Side-chain replacements in a nanobody against a Bacteroidota dehydrogenase

The target is a dehydrogenase from Bacteroidota, or possibly one domain of it.

Target sequence: MKQQLTVTIVCIGTLLSFTKKNKTMEIEKIKNTITHNYVHGAFNETNIEAFKHTFHPEFSIINIQENGSFFLFTRDMWIDVLQKRKKDKSFDYSSIALTPKYKHVDITANKASVTLDLLLNDKVVYTDFLLLIKVEDDWKIVSKIYHEH

Starting nanobody, numbered sequentially along the chain: QVQLVESGGGLVQAGGSLRLSCAASGFTSSTPNMAWFRRAPGKEREFVAAISSINGSTYYTDSVKGRFTISRDHAKNTVSLQMNSLRPEDTAVYYCARLQHPGFYDYEGFLTYWGQGTRVTVSA

Structure prediction before any mutation:
């Protein structure tokens, strides 16, 4: 009776430790892909392949116009911007050298939401709200809304 | 209430210069990101120049690089477009607008609070 109770407690504790470690690992995967493929790929450098890896093909930024209608800035539109920027030898990357400060990362199954501040010269210039889904082993950004400070 | 008012348009001979101004009021920030667009007769509106409020960086469409200069006067809360070496193909109505995101300066969907425009005519 004492040995069976001990084994049961150890199995439950091991399962709880595994689920916490897995969630922590997934949070770090999300932060790493956002930092390297979004912030660096789209803002700090023109890494179109890193951008394509992390942004889902159906991704858009949702912008609300003054009349309440939406302007959807699609992944393909953003790729067009990056391609034009890559060709522009005079582009000043220090004007968009942003660093992320994460506020929240929430994960439920293969879905996540992320809130982060984007800083230029230690000042918050944007707050992003990102939605992600996990496709196979990779987290993909599917939607963004944001606030400009 | 946000308002943008363009001025400085007119008739000028090829090779001449004009300076456009955009007076901005009613923004919660004193220094919004700003852009100039233009519409030539029978054509779609196209990007001309932008200036970032974040660090003052400037951006230009290829056809105006080296001839046009966008600048900001924080004291007057104005944005200006100095247009030199004007060509007949620069003939257009010029619009200023607030730019929501400086990284996407050539997409109209990131522009709000458009002015009524100022007409520039460059004669041969």
């Amino acid at each position: 009776m004492k040995q069976q109770l001990t084994v049961t407690i150890v199995c439950i504790g091991t399962l709880l430790s595994f689920t916490k470690k897995n969630k922590t690992m997934e949070i770090e995967k999300i932060k790493n892909t956002i930092t390297h493929n979004y912030v660096h790929g789209a803002f700090n450098e023109t890494n179109i392949e890193a951008f394509k890896h992390t942004f889902h093909p159906e991704f858009s930024i949702i912008n609300i116009q003054e009349n309440g209608s939406f302007f959807l800035f699609t992944r393909d539109m953003w790729i067009d911007v990056l391609q034009k920027r890559k060709k522009d030898k005079s582009f000043d990357y220090s004007s968009i050298a942003l660093t992320p400060k994460y506020k929240h990362v929430d994960i439920t199954a293969n879905k996540a939401s992320v809130t982060l501040d984007l800083l230029l010269n230690d000042k918050v210039v944007y707050t992003d709200f990102l939605l992600l889904i996990k496709v196979e082993d990779d987290w993909k950004i599917v939607s963004k809304i944001y606030h400009e400070h | 209430q946000v308002q943008l008012v363009e001025s400085g348009g007119g008739l000028v001979q090829a090779g001449g210069s004009l300076r456009l101004s955009c007076a901005a009021s009613g923004f919660t920030s004193s220094t919004p990101n700003m852009a100039w667009f233009r519409r030539a007769p029978g054509k779609e509106r196209e990007f001309v120049a932008a200036i970032s409020s974040i660090n003052g960086s400037t951006y230009y469409t290829d056809s105006v690089k080296g001839r046009f200069t966008i600048s900001r006067d924080h004291a007057k809360n104005t944005v200006s477009l100095q247009m030199n070496s004007l060509r007949p193909e620069d003939t257009a109505v010029y619009y200023c607008a607030r730019l929501q995101h400086p990284g996407f300066y050539d997409y109209e969907g990131f522009l709000t609070y458009w002015g009524q425009g100022t007409r520039v005519t460059v004669s041969a």

All structures and effects described here are computed rather than measured, and real binding may differ.

1. Following the binder replacements Gly103 to Lys and Phe104 to Trp, the complex shows severely impaired predicted binding. In the starting CDR3 loop, the Gly103 backbone hydrogen-bonds to target Arg85, and Phe104 sits against target Phe73, Trp78 and Val81. The variant cannot be placed reliably. Enlarging adjacent residues may overcrowd this site, although their effects cannot be separated. The starting sequence remains the working design.

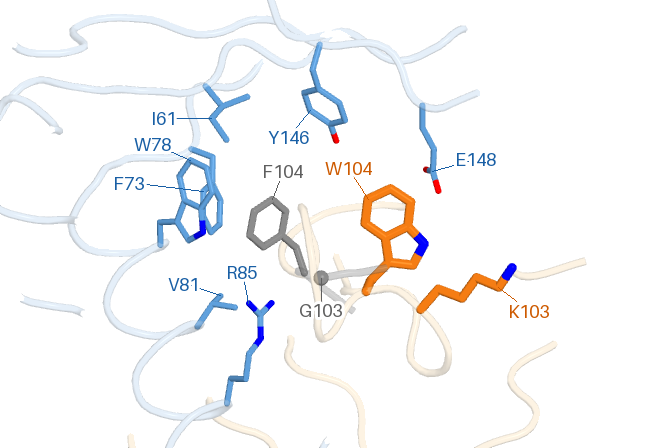
Gly103 to Lys and Phe104 to Trp near target Phe73, Trp78 and Arg85, with old side chains gray, new ones orange and target residues blue. Here and below, any dashes link polar atoms that lie close in one sampled model; some don't hold up in repeat predictions, and the text doesn't count them.

2. The predicted outcome of Arg98 to Leu and Phe110 to Pro is a large loss of target engagement. These CDR3 replacements remove the charge that pairs with target Glu148 and the ring that lies against target Asn63, Phe71, Phe73 and Tyr146. No dependable binding geometry emerges, and either loss could be responsible. Neither replacement is kept.

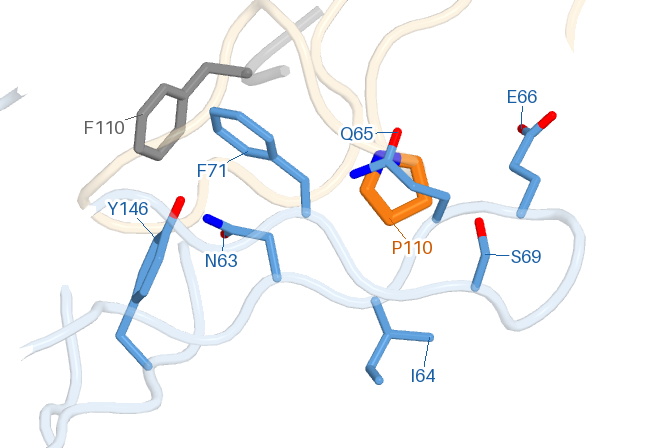
Phe110 to Pro, overlaid on the earlier design's pose, near target Asn63, Phe71 and Tyr146.

3. Relative to the working design, Gly109 to Ile is predicted to disfavor complex formation. This CDR3 glycine hydrogen-bonds through its backbone to target Gln65. The variant's placement is uncertain, but a branched side chain may lack room or restrict the backbone shape that the bond needs. Glycine stays.

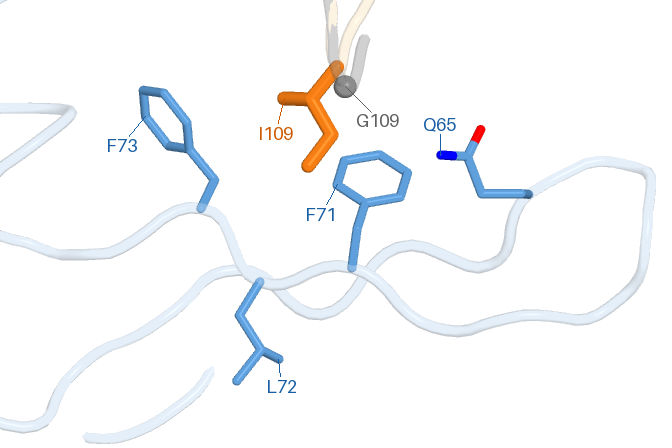
Gly109 to Ile near target Gln65, Phe71 and Phe73.

4. With Ile54 to Tyr and Phe110 to Pro applied, binding is expected to be greatly reduced. Ile54 in CDR2 ordinarily rests against target Leu120, and the variant's contacts cannot be assigned. The proline shared with step 2 casts suspicion on the loss of the binder's Phe110 ring, though neither step isolates it. The pair is discarded.

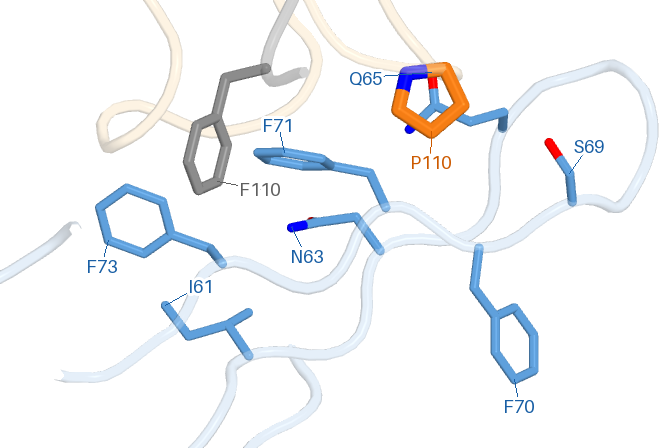
Phe110 to Pro, superimposed on the earlier design's pose, near target Asn63, Phe71 and Phe73.

5. In this binder, Phe104 to Thr with Phe110 to Leu sharply reduces predicted binding. Both original CDR3 rings touch target Phe73 and nearby aromatic residues, and without them no reliable complex is modelled. Smaller side chains probably cover this surface poorly, even when hydrophobic like leucine, but each one's share is unknown. Both phenylalanines stay.

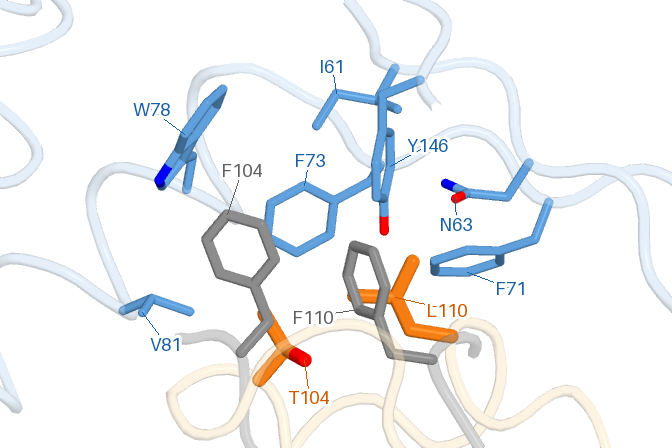
Phe104 to Thr and Phe110 to Leu near target Phe71, Phe73 and Trp78.

6. For the variant combining Tyr59 to Asn and Gln100 to Asn, computed affinity falls. Tyr59 in CDR2 leans on target Phe91 and hydrogen-bonds to target Ser95, while Gln100 in CDR3 only grazes target Asn63, Tyr126, Tyr146 and Glu148. The shorter asparagines may fail to reach these partners, although the new geometry is uncertain. Neither is carried forward.

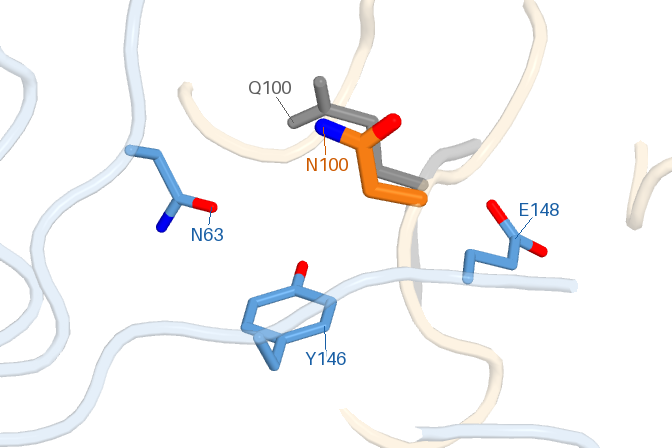
Gln100 to Asn near target Asn63, Tyr146 and Glu148.

7. Following Gln100 to Met alone, the modelled complex shows impaired binding. The glutamine's light contacts do not readily explain this, and the variant has no trustworthy placement. A polar side chain may simply be better suited to the neighborhood of target Asn63 and Glu148. The working design is unchanged.

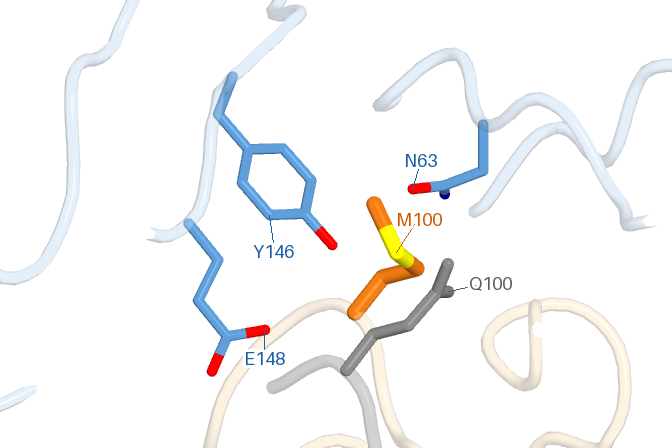
Gln100 to Met near target Asn63, Tyr146 and Glu148.

8. The expected outcome of Tyr107 to Gly is a large loss of engagement. This CDR3 tyrosine covers target Phe73, Met77 and Val81, and hydrogen-bonds to target Asp80 and the Met77 backbone. Glycine removes both ring and hydroxyl and may also loosen the loop, which could explain why no convincing complex results. Tyrosine is retained.

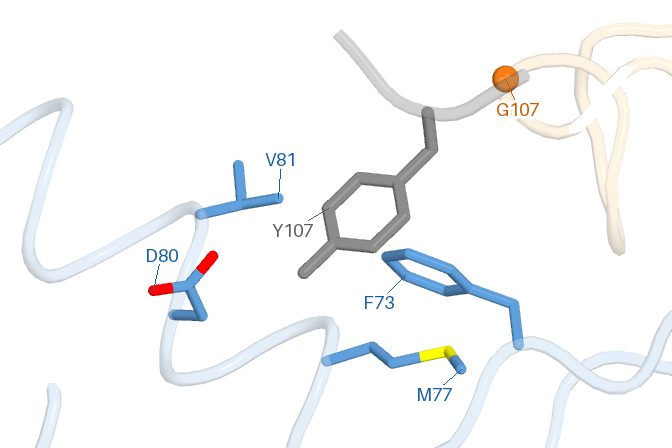
Tyr107 to Gly, overlaid on the earlier design's pose, near target Phe73, Met77, Asp80 and Val81.

9. Relative to the working design, Thr112 to Asp is predicted to favor complex formation. The CDR3 threonine has no persistent partner, and aspartate brings a like charge close to target Glu66, normally an unfavorable arrangement. Elsewhere, binder Gln100 and the Gly109 backbone gain hydrogen bonds to target Asn63, and binder Tyr107 reaches target Phe71. These gains may outweigh the lost links from binder Ser57, Tyr59 and Arg98 to target Asp92, Ser95 and Glu148, respectively. Asp112 enters the working design.

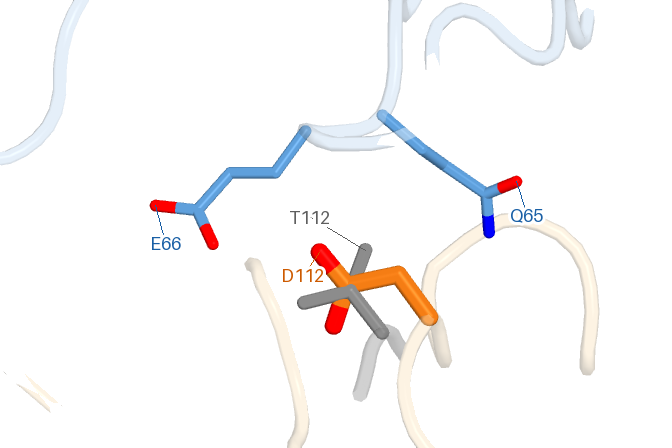
Thr112 to Asp near target Gln65 and Glu66.

10. With Phe104 to Asn applied, predicted binding is greatly reduced. The binder's ring occupies a hydrophobic patch formed by target Ile61, Phe73, Trp78 and Val81, whereas the asparagine variant cannot be positioned with confidence. This step isolates position 104 and suggests that a small polar amide cannot substitute for that nonpolar contact. Phenylalanine stays.

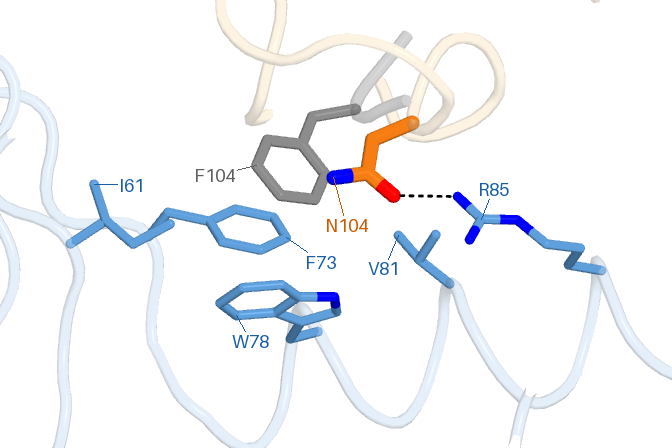
Phe104 to Asn near target Ile61, Phe73, Trp78 and Val81.

11. In this binder, Gly103 to Ala boosts predicted binding. Alanine preserves the backbone hydrogen bond to target Arg85 and adds contact with target Phe43, as do binder His101 and Phe104. Binder Asn55 stops resting on target Ser95, and binder Asp106 loses its salt bridge to target Lys84. A methyl group plausibly fills a small gap that might not accommodate the lysine of step 1. Ala103 is kept.

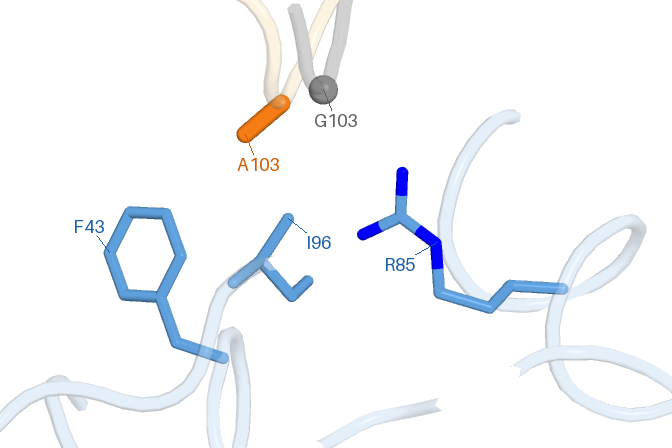
Gly103 to Ala near target Phe43, Arg85 and Ile96.

12. For the Asp106 to Gly variant, computed affinity falls. The CDR3 aspartate now only brushes target Lys84, but glycine makes no lasting contact at all, and binder Phe104 loses its contact with target Phe43. Removing a negative charge near the lysine, or making the loop more flexible, may account for the decline. The replacement is dropped.

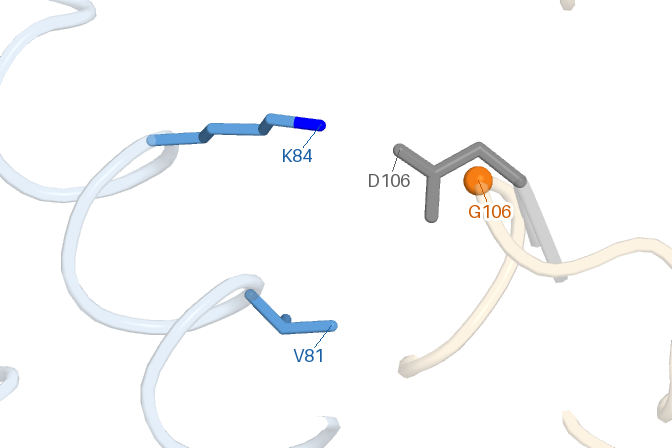
Asp106 to Gly near target Val81 and Lys84.

13. Following Asp112 to Tyr, the complex shows severely impaired predicted binding. Tyrosine lies against target Glu66, which the aspartate scarcely reaches, and binder Arg98 regains its salt bridge with target Glu148. However, hydrogen bonds disappear between binder Asn55 and the target Ser95 backbone, and between binder His101 and target Tyr126. This mixed exchange does not clearly explain so large a loss. Asp112 stays.

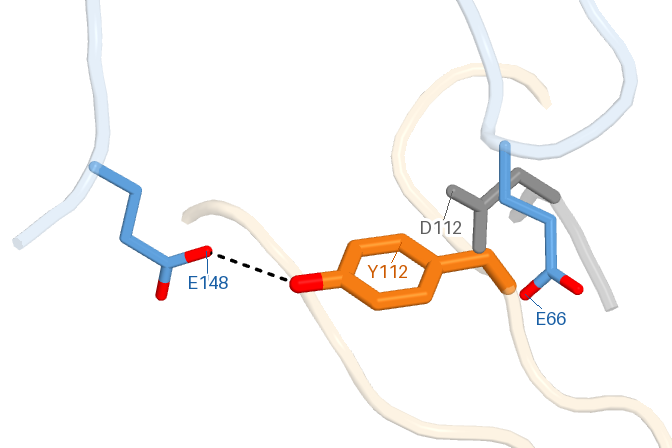
Asp112 to Tyr near target Glu66 and Glu148.

14. The predicted outcome of Gln100 to Arg and Pro102 to Val is improved engagement. Arginine, like glutamine, touches the target only lightly. The CDR3 proline skims target Tyr126 and Glu148, whereas valine meets target Ile96 and forms a backbone hydrogen bond to Tyr126, possibly using the amide hydrogen that proline lacks. In CDR2, Ser52 takes over from Tyr59 in bonding to target Ser95, while Asn55 bonds to target Ser94 and leaves target Leu120 and the Ser95 backbone. Both replacements are kept, and neither can be credited alone.

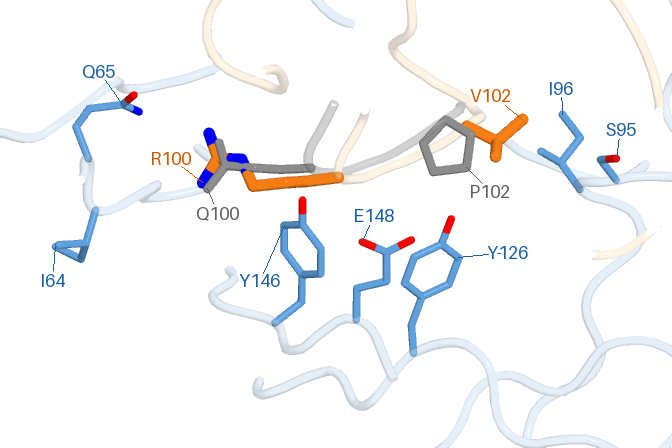
Gln100 to Arg and Pro102 to Val near target Ile96, Tyr126, Tyr146 and Glu148.

15. Relative to the working design, Tyr105 to Trp is expected to disfavor complex formation. The CDR3 tyrosine rests on target Phe91, but the larger indole hardly touches it, suggesting a poorer fit. CDR2 hydrogen bonds also rearrange around target Ser94 and Ser95, and a new backbone bond from binder Arg100 to target Tyr146 apparently fails to compensate. Tyrosine is retained.

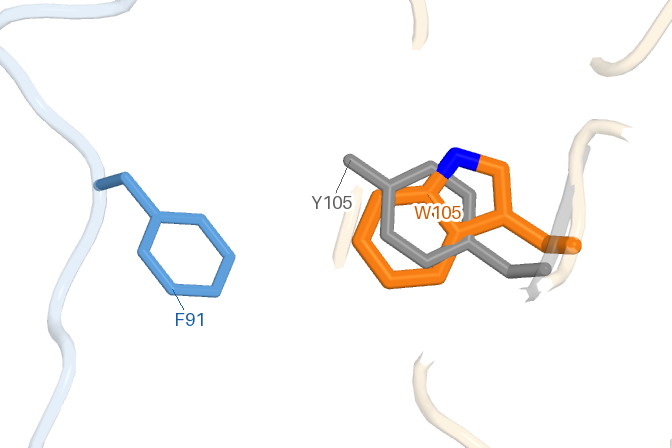
Tyr105 to Trp near target Phe91.

16. With Ser52 to Ile applied, modelled binding is reduced. The CDR2 serine hydrogen-bonds to target Ser95, whereas isoleucine finds no stable partner, and binder Asn55 loses its bonds to target Ser94 and Ser95. Binder Ile54, Tyr59 and Val102 gain packing against target Lys123, Ser95 and Tyr126, respectively, but this seems insufficient to replace the polar network. Serine stays.

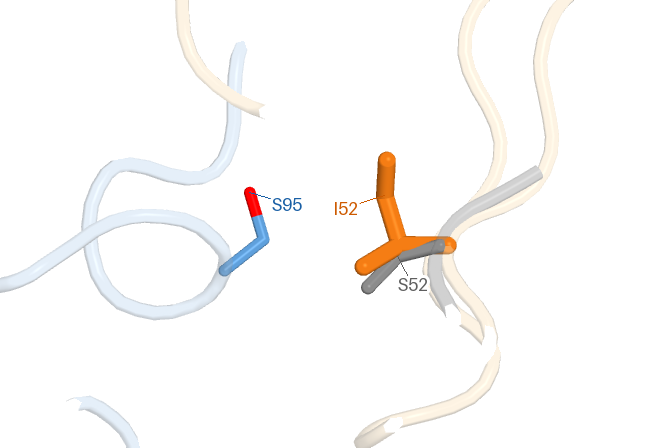
Ser52 to Ile near target Ser95.

17. In this binder, Asp106 to Glu with Glu108 to Pro boosts predicted binding. Where aspartate only skims target Val81 and Lys84, the longer glutamate lies along Lys84 and forms a salt bridge with it. Binder position 108 has no sustained contact before or after, though proline may stiffen CDR3. The hydrogen-bond shifts of step 15 recur, so they alone are unlikely to explain the gain. Both replacements are kept, with their separate contributions unresolved.

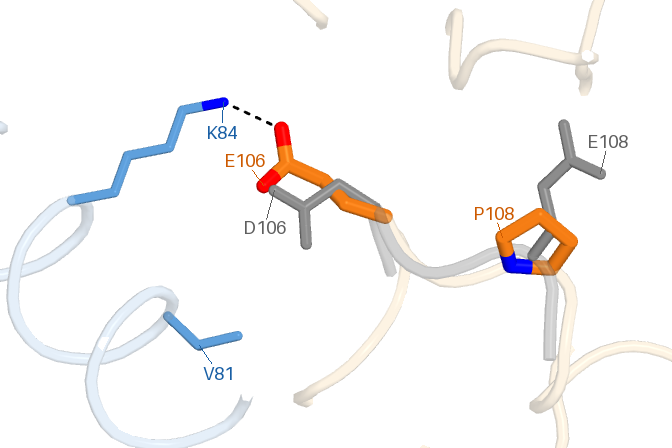
Asp106 to Glu and Glu108 to Pro near target Val81 and Lys84.

The best design overall carries Arg100, Val102, Ala103, Glu106, Pro108 and Asp112, all in CDR3. It is predicted to bind far better than the starting nanobody, and its interface is modelled with confidence.

Final sequence: QVQLVESGGGLVQAGGSLRLSCAASGFTSSTPNMAWFRRAPGKEREFVAAISSINGSTYYTDSVKGRFTISRDHAKNTVSLQMNSLRPEDTAVYYCARLRHVAFYEYPGFLDYWGQGTRVTVSA

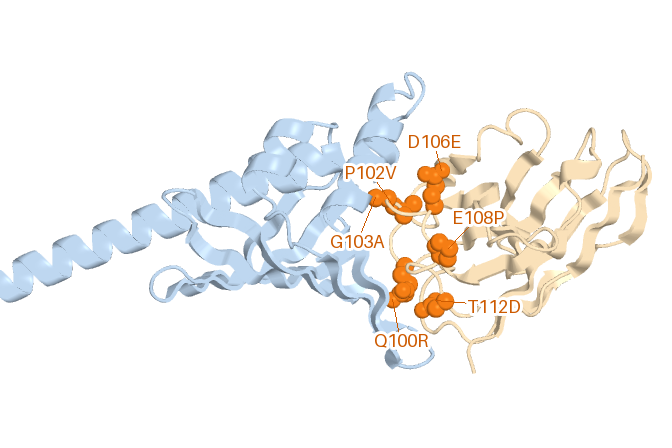
The final complex, with the target pale blue, the binder pale orange and side chains that differ from the start as orange spheres.

The predictions favor a binder whose CDR3 presents aromatic rings at positions 104, 107 and 110 to the hydrophobic surface around target Phe71, Phe73 and Trp78. Single replacements support binder Phe104 and Tyr107, while the case for Phe110 rests on its contacts and on paired replacements. Beside these rings, small binder residues fare best: alanine at 103 against target Phe43, and glycine at 109 by target Gln65.

Around this core, the favored binder has an acidic residue at 106 that reaches target Lys84, tyrosine at 105 and, for unclear reasons, aspartate at 112. Binder Arg100 and Val102 are favored as a pair, their backbones bonding to target Tyr146 and Tyr126. In CDR2, polar groups at 52, 55 and 59 suit the region around target Ser95. The predictions argue against shrinking the core rings, placing isoleucine at 52 or 109, methionine at 100 or glycine at 106, and adding aromatic bulk at 105 or 112.